User: The target is an HTH cro/C1-type domain-containing protein.

Target sequence: MTWTVWSDGHALMAIVITLDRMLQERGMTLSELAGRIDITLAILSILKTGKARAIRFSTLDAICRELQCTPGDLLGHDPAQAQDAD

Starting minibinder: ELIKFESEEEFADFLVENFPSEILDKLVNFDGSKADFEFLLSRAREALEKKFSKKAAEQIYREFERMLRRQLRRLQ

Predicted complex (target, then binder):
């Protein structure tokens, strides 16, 4: 039941996508990554905001290949974010 | 009313702020199918017309359609 309580907007999520750190470490811009994985910059930017609640494993795999990292480098779990109602 | 986005990132922020999660999830996982393409266009128009004037909604819808067609081309 609690999963739908916040459905008037974006559901609060404890899983976060953290692209910024790996982009900085690899010296790659978001635009460069978008071009390498054949996704528009607009769509990739939505993923970077952390507001998407799903990502295909194929997309995650492509990002990991281009950034030379693992899914654990990109995905975090932040329970405080799921409780944030600001 | 002339609506222009200065960058794809600005447009992405707008979509995040104004579209329900269902549309955003389908967009980021868009696989190029005709069914999903038509679903996204229909739901985007509906969401925009609910929040904006008819003229503003049409301008934003055209930008959304252009972005979605660019993604479709990359998937082909």
């Amino acid at each position: 039941m609690t999963w739908t309580v916040w459905s008037d907007g974006h559901a609060l999520m404890a899983i976060v996508i953290t692209l910024d750190r790996m982009l900085q470490e690899r010296g790659m811009t978001l635009s460069e990554l978008a071009g390498r994985i054949d996704i528009t910059l607009a769509i990739l930017s939505i993923l970077k905001t952390g507001k998407a609640r799903a990502i295909r494993f194929s997309t995650l795999d492509a990002i990991c290949r281009e950034l030379q990292c693992t899914p654990g480098d990109l995905l975090g779990h932040d329970p405080a974010q799921a409780q944030d109602a600001d | 009313e002339l609506i222009k986005f200065e960058s794809e990132e600005e447009f992405a922020d707008f979509l995040v702020e104004n579209f329900p999660s269902e549309i955003l999830d389908k967009l980021v996982n868009f696989d190029g199918s005709k069914a999903d393409f038509e679903f996204l266009l229909s739901r985007a128009r509906e969401a925009l017309e609910k929040k904006f004037s008819k003229k503003a909604a049409e301008q934003i819808y055209r930008e959304f359609e252009r972005m979605l067609r660019r993604q479709l081309r990359r998937l082909q």

All structures and binding changes here are computed predictions, not experimental observations. What do Glu8→Arg and Glu9→Arg do together in the binder's first helix?

Advisor: They are predicted to impair binding. Both glutamates lie against the target's Leu41, and Glu8 also hydrogen-bonds to the backbone of Ala42. Arg8 keeps only the Leu41 contact, while Arg9 sits near the target's positively charged Lys48. The lost bond or charge repulsion could be responsible. The starting design remains the reference.

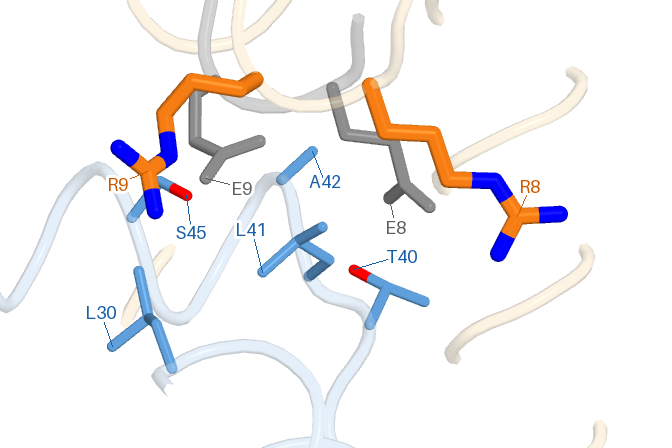
Glu8→Arg and Glu9→Arg near the target's Leu41, Ala42 and Ser45, with old side chains gray, new ones orange and target residues blue. The close-ups each come from a single predicted structure, whose polar contacts are dashed; the description keeps to bonds found in a majority of the models.

User: What about Arg74→Glu, in the fourth helix?

Advisor: Computed binding goes down. Arg74 rests on the target's loop from Asp38 to Thr40 and hydrogen-bonds to the Ile39 backbone. Glutamate touches only Asp38, where two negative charges probably repel.

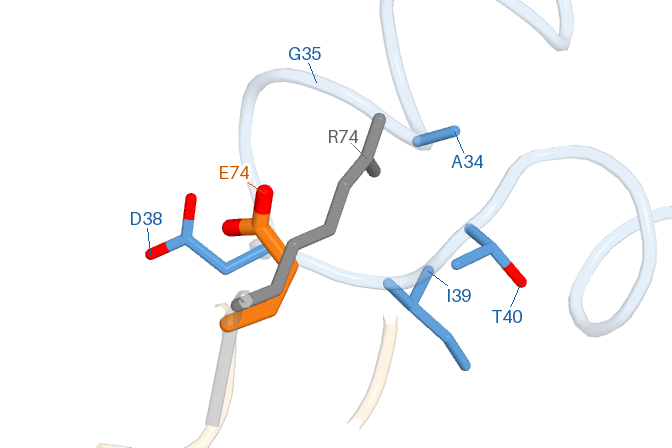
Arg74→Glu beside the target's Asp38, Ile39 and Thr40.

User: And Val16→Ala, in the first helix?

Advisor: The prediction is about level with the reference. Valine contacts the target's Ile46 and Lys51, whereas alanine contacts Thr49 and Lys51. The binder's Leu27 now reaches Ile46, which may compensate. The change is not kept.

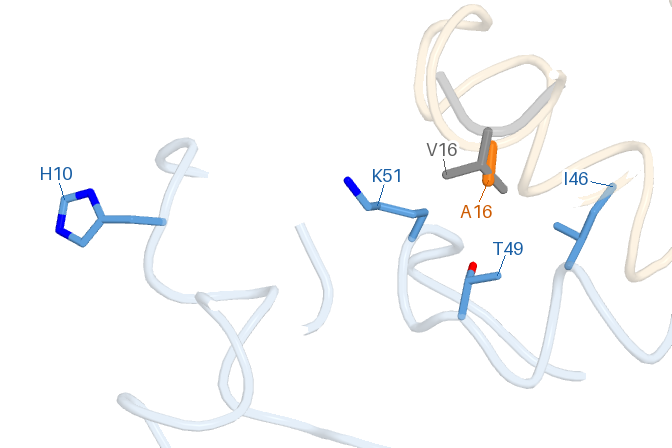
Val16→Ala with the target's Ile46, Thr49 and Lys51.

User: How does Ala12→Asp fare, one helical turn earlier?

Advisor: It comes out far behind in the prediction. Alanine fits against Ala42 and Ser45 on a target helix. Aspartate gains a hydrogen bond to the Ala42 backbone, but the binder's Glu8 loses its hold on Leu41 and Ala42. A larger, charged group seems hard to accommodate here.

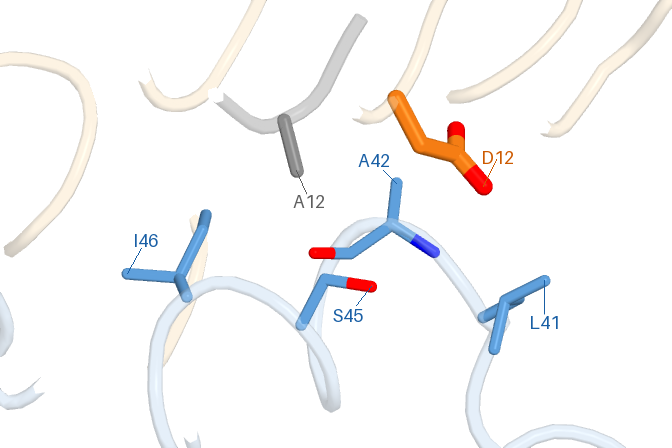
Ala12→Asp facing the target's Ala42, Ser45 and Ile46.

User: What happens with Asn29→Phe, in the second helix?

Advisor: Predicted binding weakens. Asparagine's side chain hydrogen-bonds to the backbone of the target's Ala54 and Arg56. Phenylalanine covers the same loop and keeps the main-chain bond to Arg56, but its ring cannot replace those side-chain bonds, which likely explains the loss.

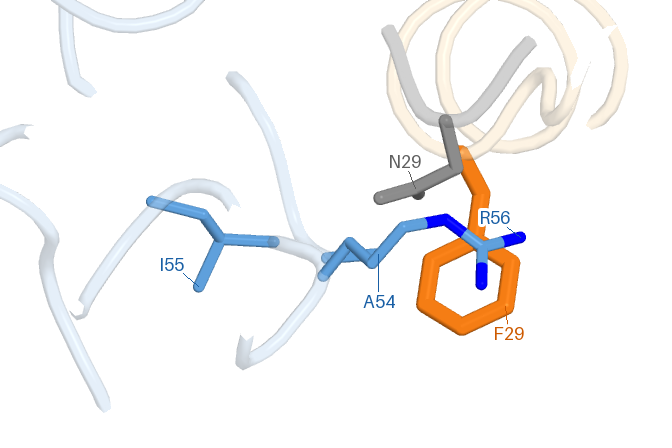
Asn29→Phe along the target's Ala54, Ile55 and Arg56.

User: What does Val16→Thr do?

Advisor: Computed binding holds roughly steady. Threonine, shaped like valine but more polar, keeps the target's Lys51, loses Ile46 and gains a backbone hydrogen bond to His10. Valine's contact with Ile46 appears dispensable. The reference stays the same.

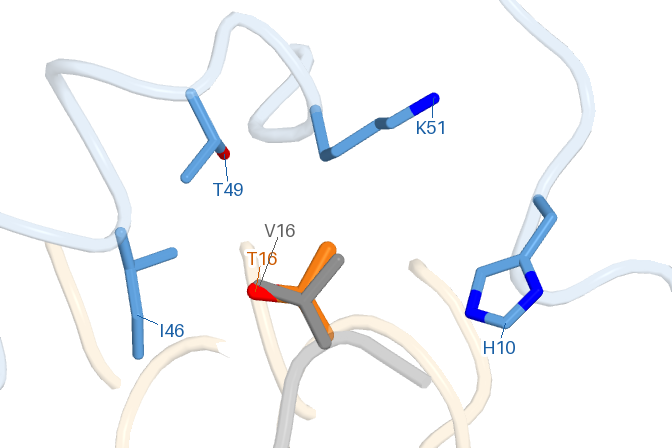
Val16→Thr with the target's His10, Ile46 and Lys51.

User: Suppose Glu9→Asn is combined with Ala12→Asp?

Advisor: The pair is predicted to impair binding severely. Asn9 only grazes the target's Leu41. Asp12 hydrogen-bonds to Ser45, but the binder's Glu8 again loses Ala42. Aspartate alone already causes a large predicted drop, so it is the likelier cause.

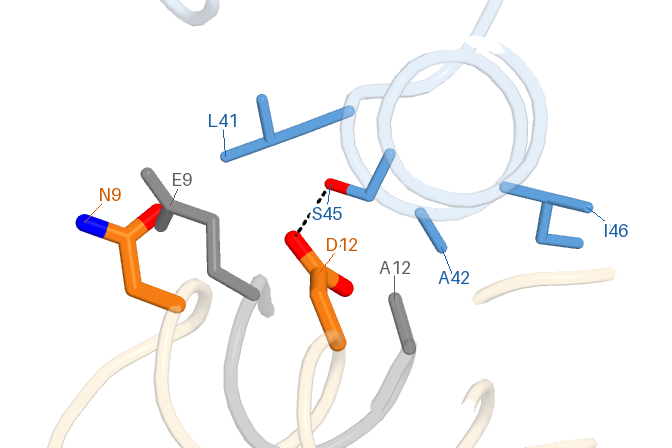
Glu9→Asn and Ala12→Asp near the target's Leu41, Ala42 and Ser45.

User: And the nonpolar change Ala12→Ile?

Advisor: This variant comes out behind in the prediction. Isoleucine adds the target's Ile46 to alanine's contacts, yet the binder's Glu8 loses Leu41 and its bond to Ala42. This suggests that bulk at position 12 disturbs its neighbors even without a charge.

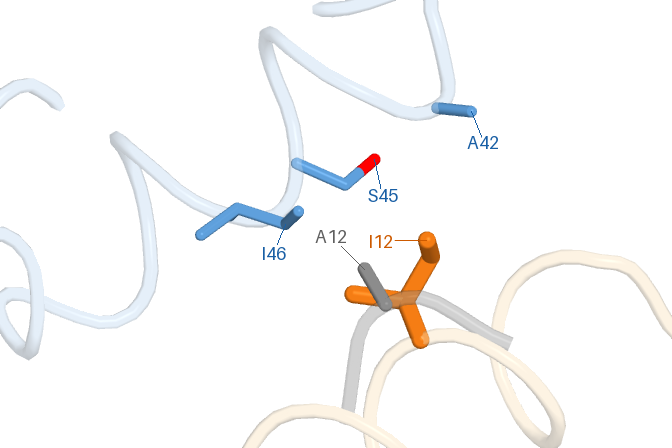
Ala12→Ile against the target's Ala42, Ser45 and Ile46.

User: What about Tyr61→Phe with Arg74→Leu, both in the fourth helix?

Advisor: Computed binding goes up, and this variant becomes the reference. Leucine retains arginine's contacts with the target's Asp38, Ile39 and Thr40, without the hydrogen bond, so nonpolar packing may be enough there. Neither residue at position 61 touches the target consistently, but an indirect effect is possible, and the gain cannot be assigned to either change.

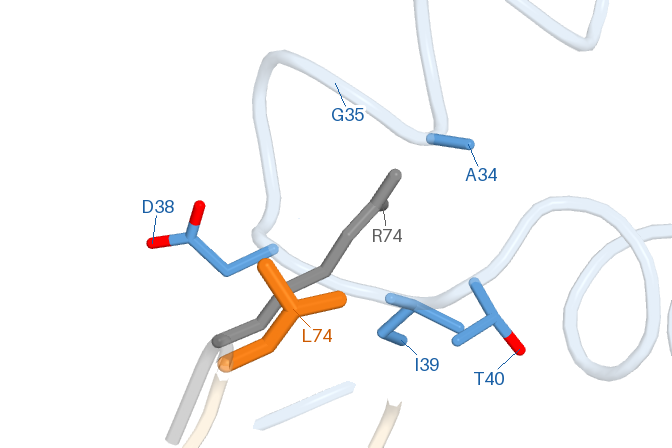
Arg74→Leu beside the target's Asp38, Ile39 and Thr40.

User: How does Val16→Ala fare on this reference?

Advisor: Here it is predicted to improve binding, and it is carried forward. Alanine again trades the target's Ile46 for Thr49, while the binder's Leu24 reaches Lys51 and its Met67 reaches Ala42. These shifts also appear in the earlier, neutral variant, so the contacts do not explain the difference.

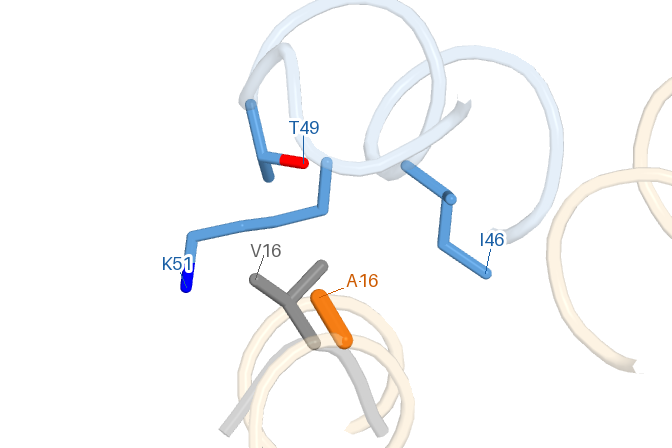
Val16→Ala with the target's Ile46, Thr49 and Lys51.

User: What do Ala12→Met and the second-helix change Leu24→Met do together?

Advisor: Computed binding falls sharply. Met12 exchanges the target's Ser45 for Ile46, and Met24 keeps Ile46 but loses Lys51. The binder's Glu8 and Glu9 both leave Leu41, and its Leu15 leaves Ile46. Crowding at position 12 would fit the earlier variants, though Met24 may contribute.

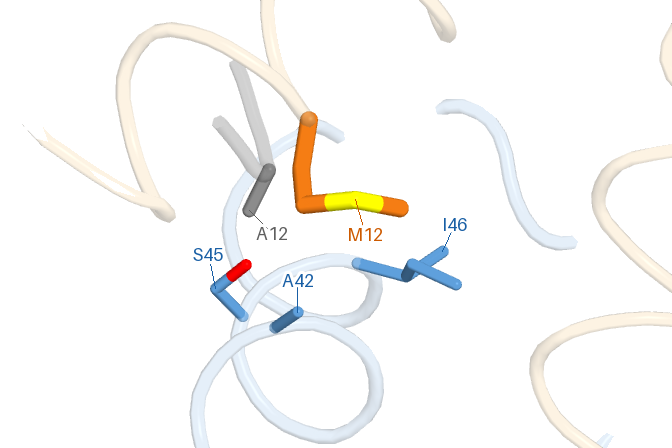
Ala12→Met facing the target's Ala42, Ser45 and Ile46.

User: And Leu74→His?

Advisor: It comes out behind the reference in the prediction. Histidine still touches the target's Asp38 and Ile39 but misses Thr40. Its flat, polar ring may fit this loop less well than leucine does.

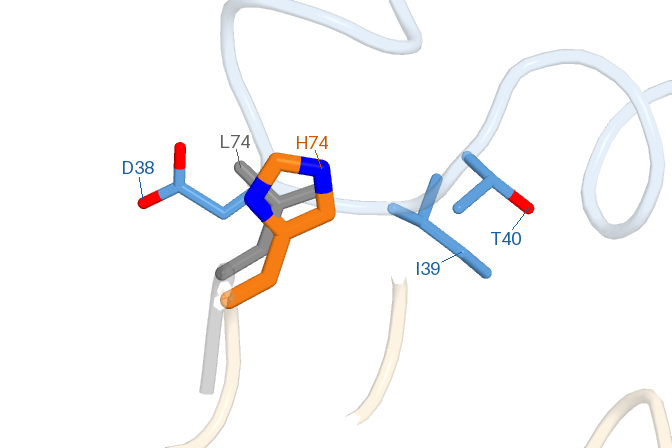
Leu74→His beside the target's Asp38, Ile39 and Thr40.

User: What is the effect of Ala16→Ile with Met67→Phe, in the fourth helix?

Advisor: Predicted binding drops steeply. Ile16 adds a contact with the target's Ile46, and Phe67 adds Thr40 to methionine's Ala42 and Ile43. Meanwhile the binder's Ala12 loses Ser45 and its Leu24 loses Lys51. The larger side chains may disrupt the fit, but their effects cannot be separated.

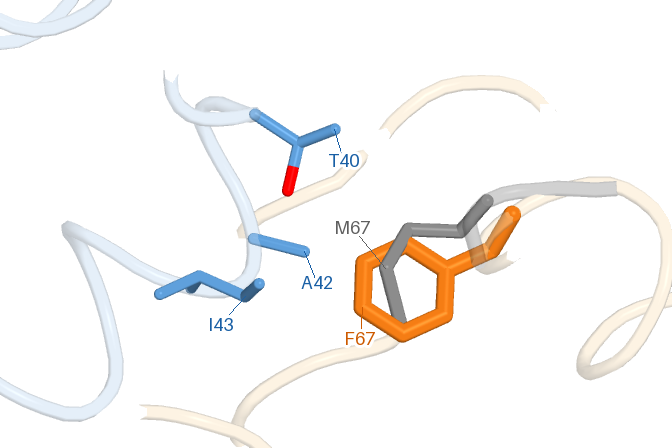
Met67→Phe with the target's Thr40, Ala42 and Ile43.

User: What about Asp25→Thr, in the second helix?

Advisor: It comes out ahead in the prediction and becomes the reference. Threonine preserves aspartate's hydrogen bond to the backbone of the target's Arg53 and rests against Ala54 instead of Arg53. A hydroxyl paired with a methyl group plausibly suits this spot, even though the binder's Ala16 and Leu24 lose touch with Lys51.

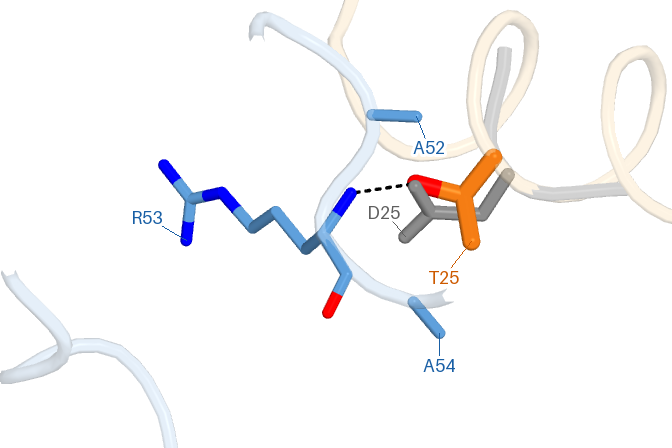
Asp25→Thr along the target's Ala52, Arg53 and Ala54.

User: How do Ala12→Gly and Glu17→Asp, both in the first helix, compare?

Advisor: Computed binding is essentially unchanged, and neither is kept. Glycine only brushes the target's Ala42, Ser45 and Ile46, which alanine contacts in this reference. Asp17 preserves glutamate's salt bridge to Lys51. The binder's Glu9 gains contacts with the target's Leu30, Ser45 and Lys48, perhaps offsetting the lost packing.

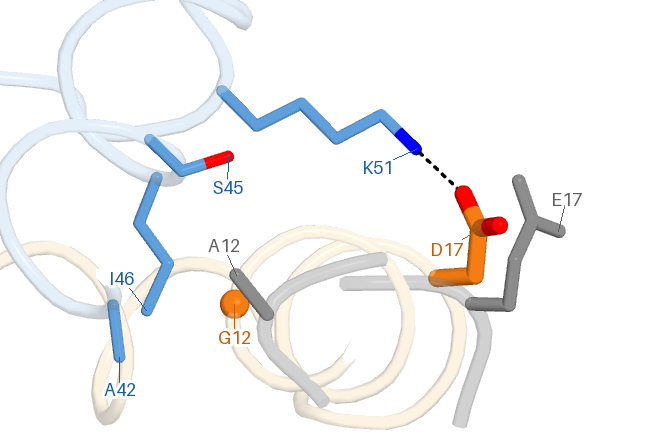
Ala12→Gly and Glu17→Asp with the target's Ala42, Ser45, Ile46 and Lys51.

User: And Leu27→Ile, in the second helix?

Advisor: The prediction shows no clear difference, so leucine stays. Both side chains lie against the target's Ile43, which apparently accepts either nonpolar shape.

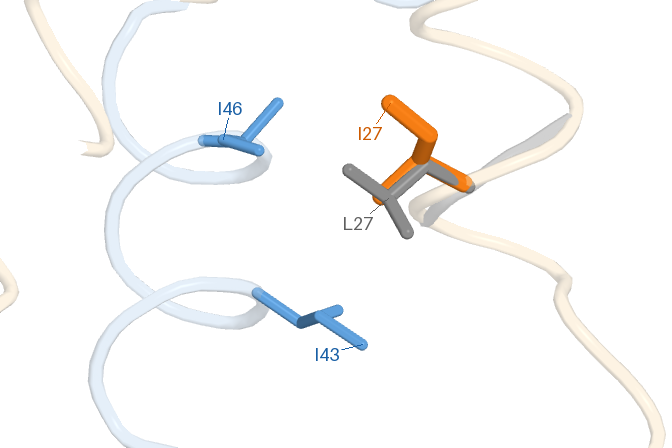
Leu27→Ile near the target's Ile43 and Ile46.

User: What does Ala12→Gly do alone?

Advisor: It roughly ties with the reference in the prediction and is not adopted. Packing at position 12 fades again, while the binder's Glu8 and Glu9 gain hydrogen bonds to the target's Leu41 and Ser45, respectively. Removing the methyl group seems easier to tolerate than enlarging it.

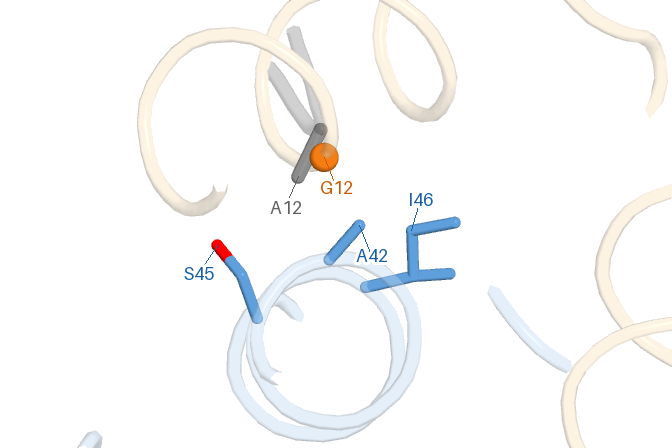
Ala12→Gly facing the target's Ala42, Ser45 and Ile46.

User: What about the neighboring Asp13→Arg?

Advisor: Computed binding stays about the same, and the reference stands. Aspartate only skims the target's Thr49, and arginine makes no lasting contact. The binder's Glu17 loses its salt bridge to Lys51, suggesting that this bridge contributes little.

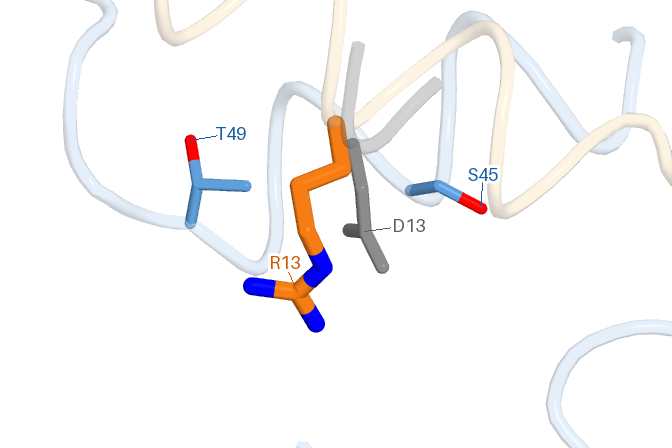
Asp13→Arg near the target's Ser45 and Thr49.

User: Which design is best overall, and what does this target want from a binder?

Advisor: The best carries Val16→Ala, Asp25→Thr, Tyr61→Phe and Arg74→Leu. It comes out far ahead of the start in the prediction, with a confidently modelled interface.

Its sequence is: ELIKFESEEEFADFLAENFPSEILTKLVNFDGSKADFEFLLSRAREALEKKFSKKAAEQIFREFERMLRRQLRLLQ

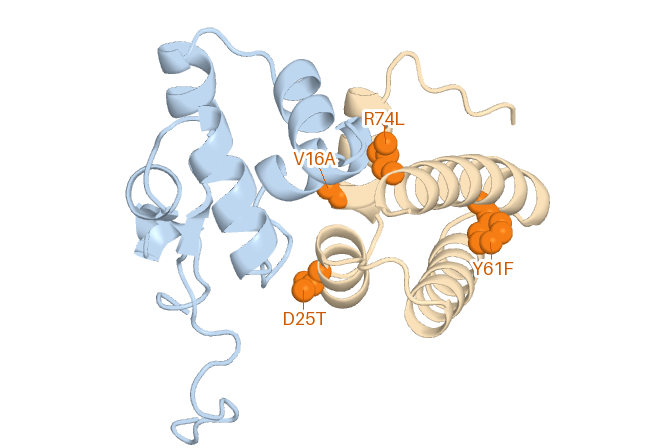
The final complex, with the target pale blue, the binder pale orange and side chains that differ from the start as orange spheres.

The predictions favor nonpolar cover for the target's Ile43 and Ile46, supplied by the binder's Leu15, Leu24, Leu27, Val28 and Met67, although several of these are never varied alone. Where the first helix meets the target, they favor small residues: alanine or glycine at position 12, and alanine at 16, whose benefit depends on the rest of the design.

Along the target's loop from Arg53 to Arg56, they favor side chains that hydrogen-bond to the backbone, namely Thr25 and Asn29, with the binder's Asp31 forming a salt bridge to Arg56. At the loop from Asp38 to Thr40, the binder's Gln71 supplies hydrogen bonds, and leucine is preferred at 74 over histidine.

They disfavor bulk or negative charge at position 12, an aromatic ring replacing Asn29, glutamate at 74 beside the target's Asp38, and paired arginines at 8 and 9. The combination of Ile16 and Phe67 is also disfavored, a reminder that a side chain touching more of the target need not improve predicted binding.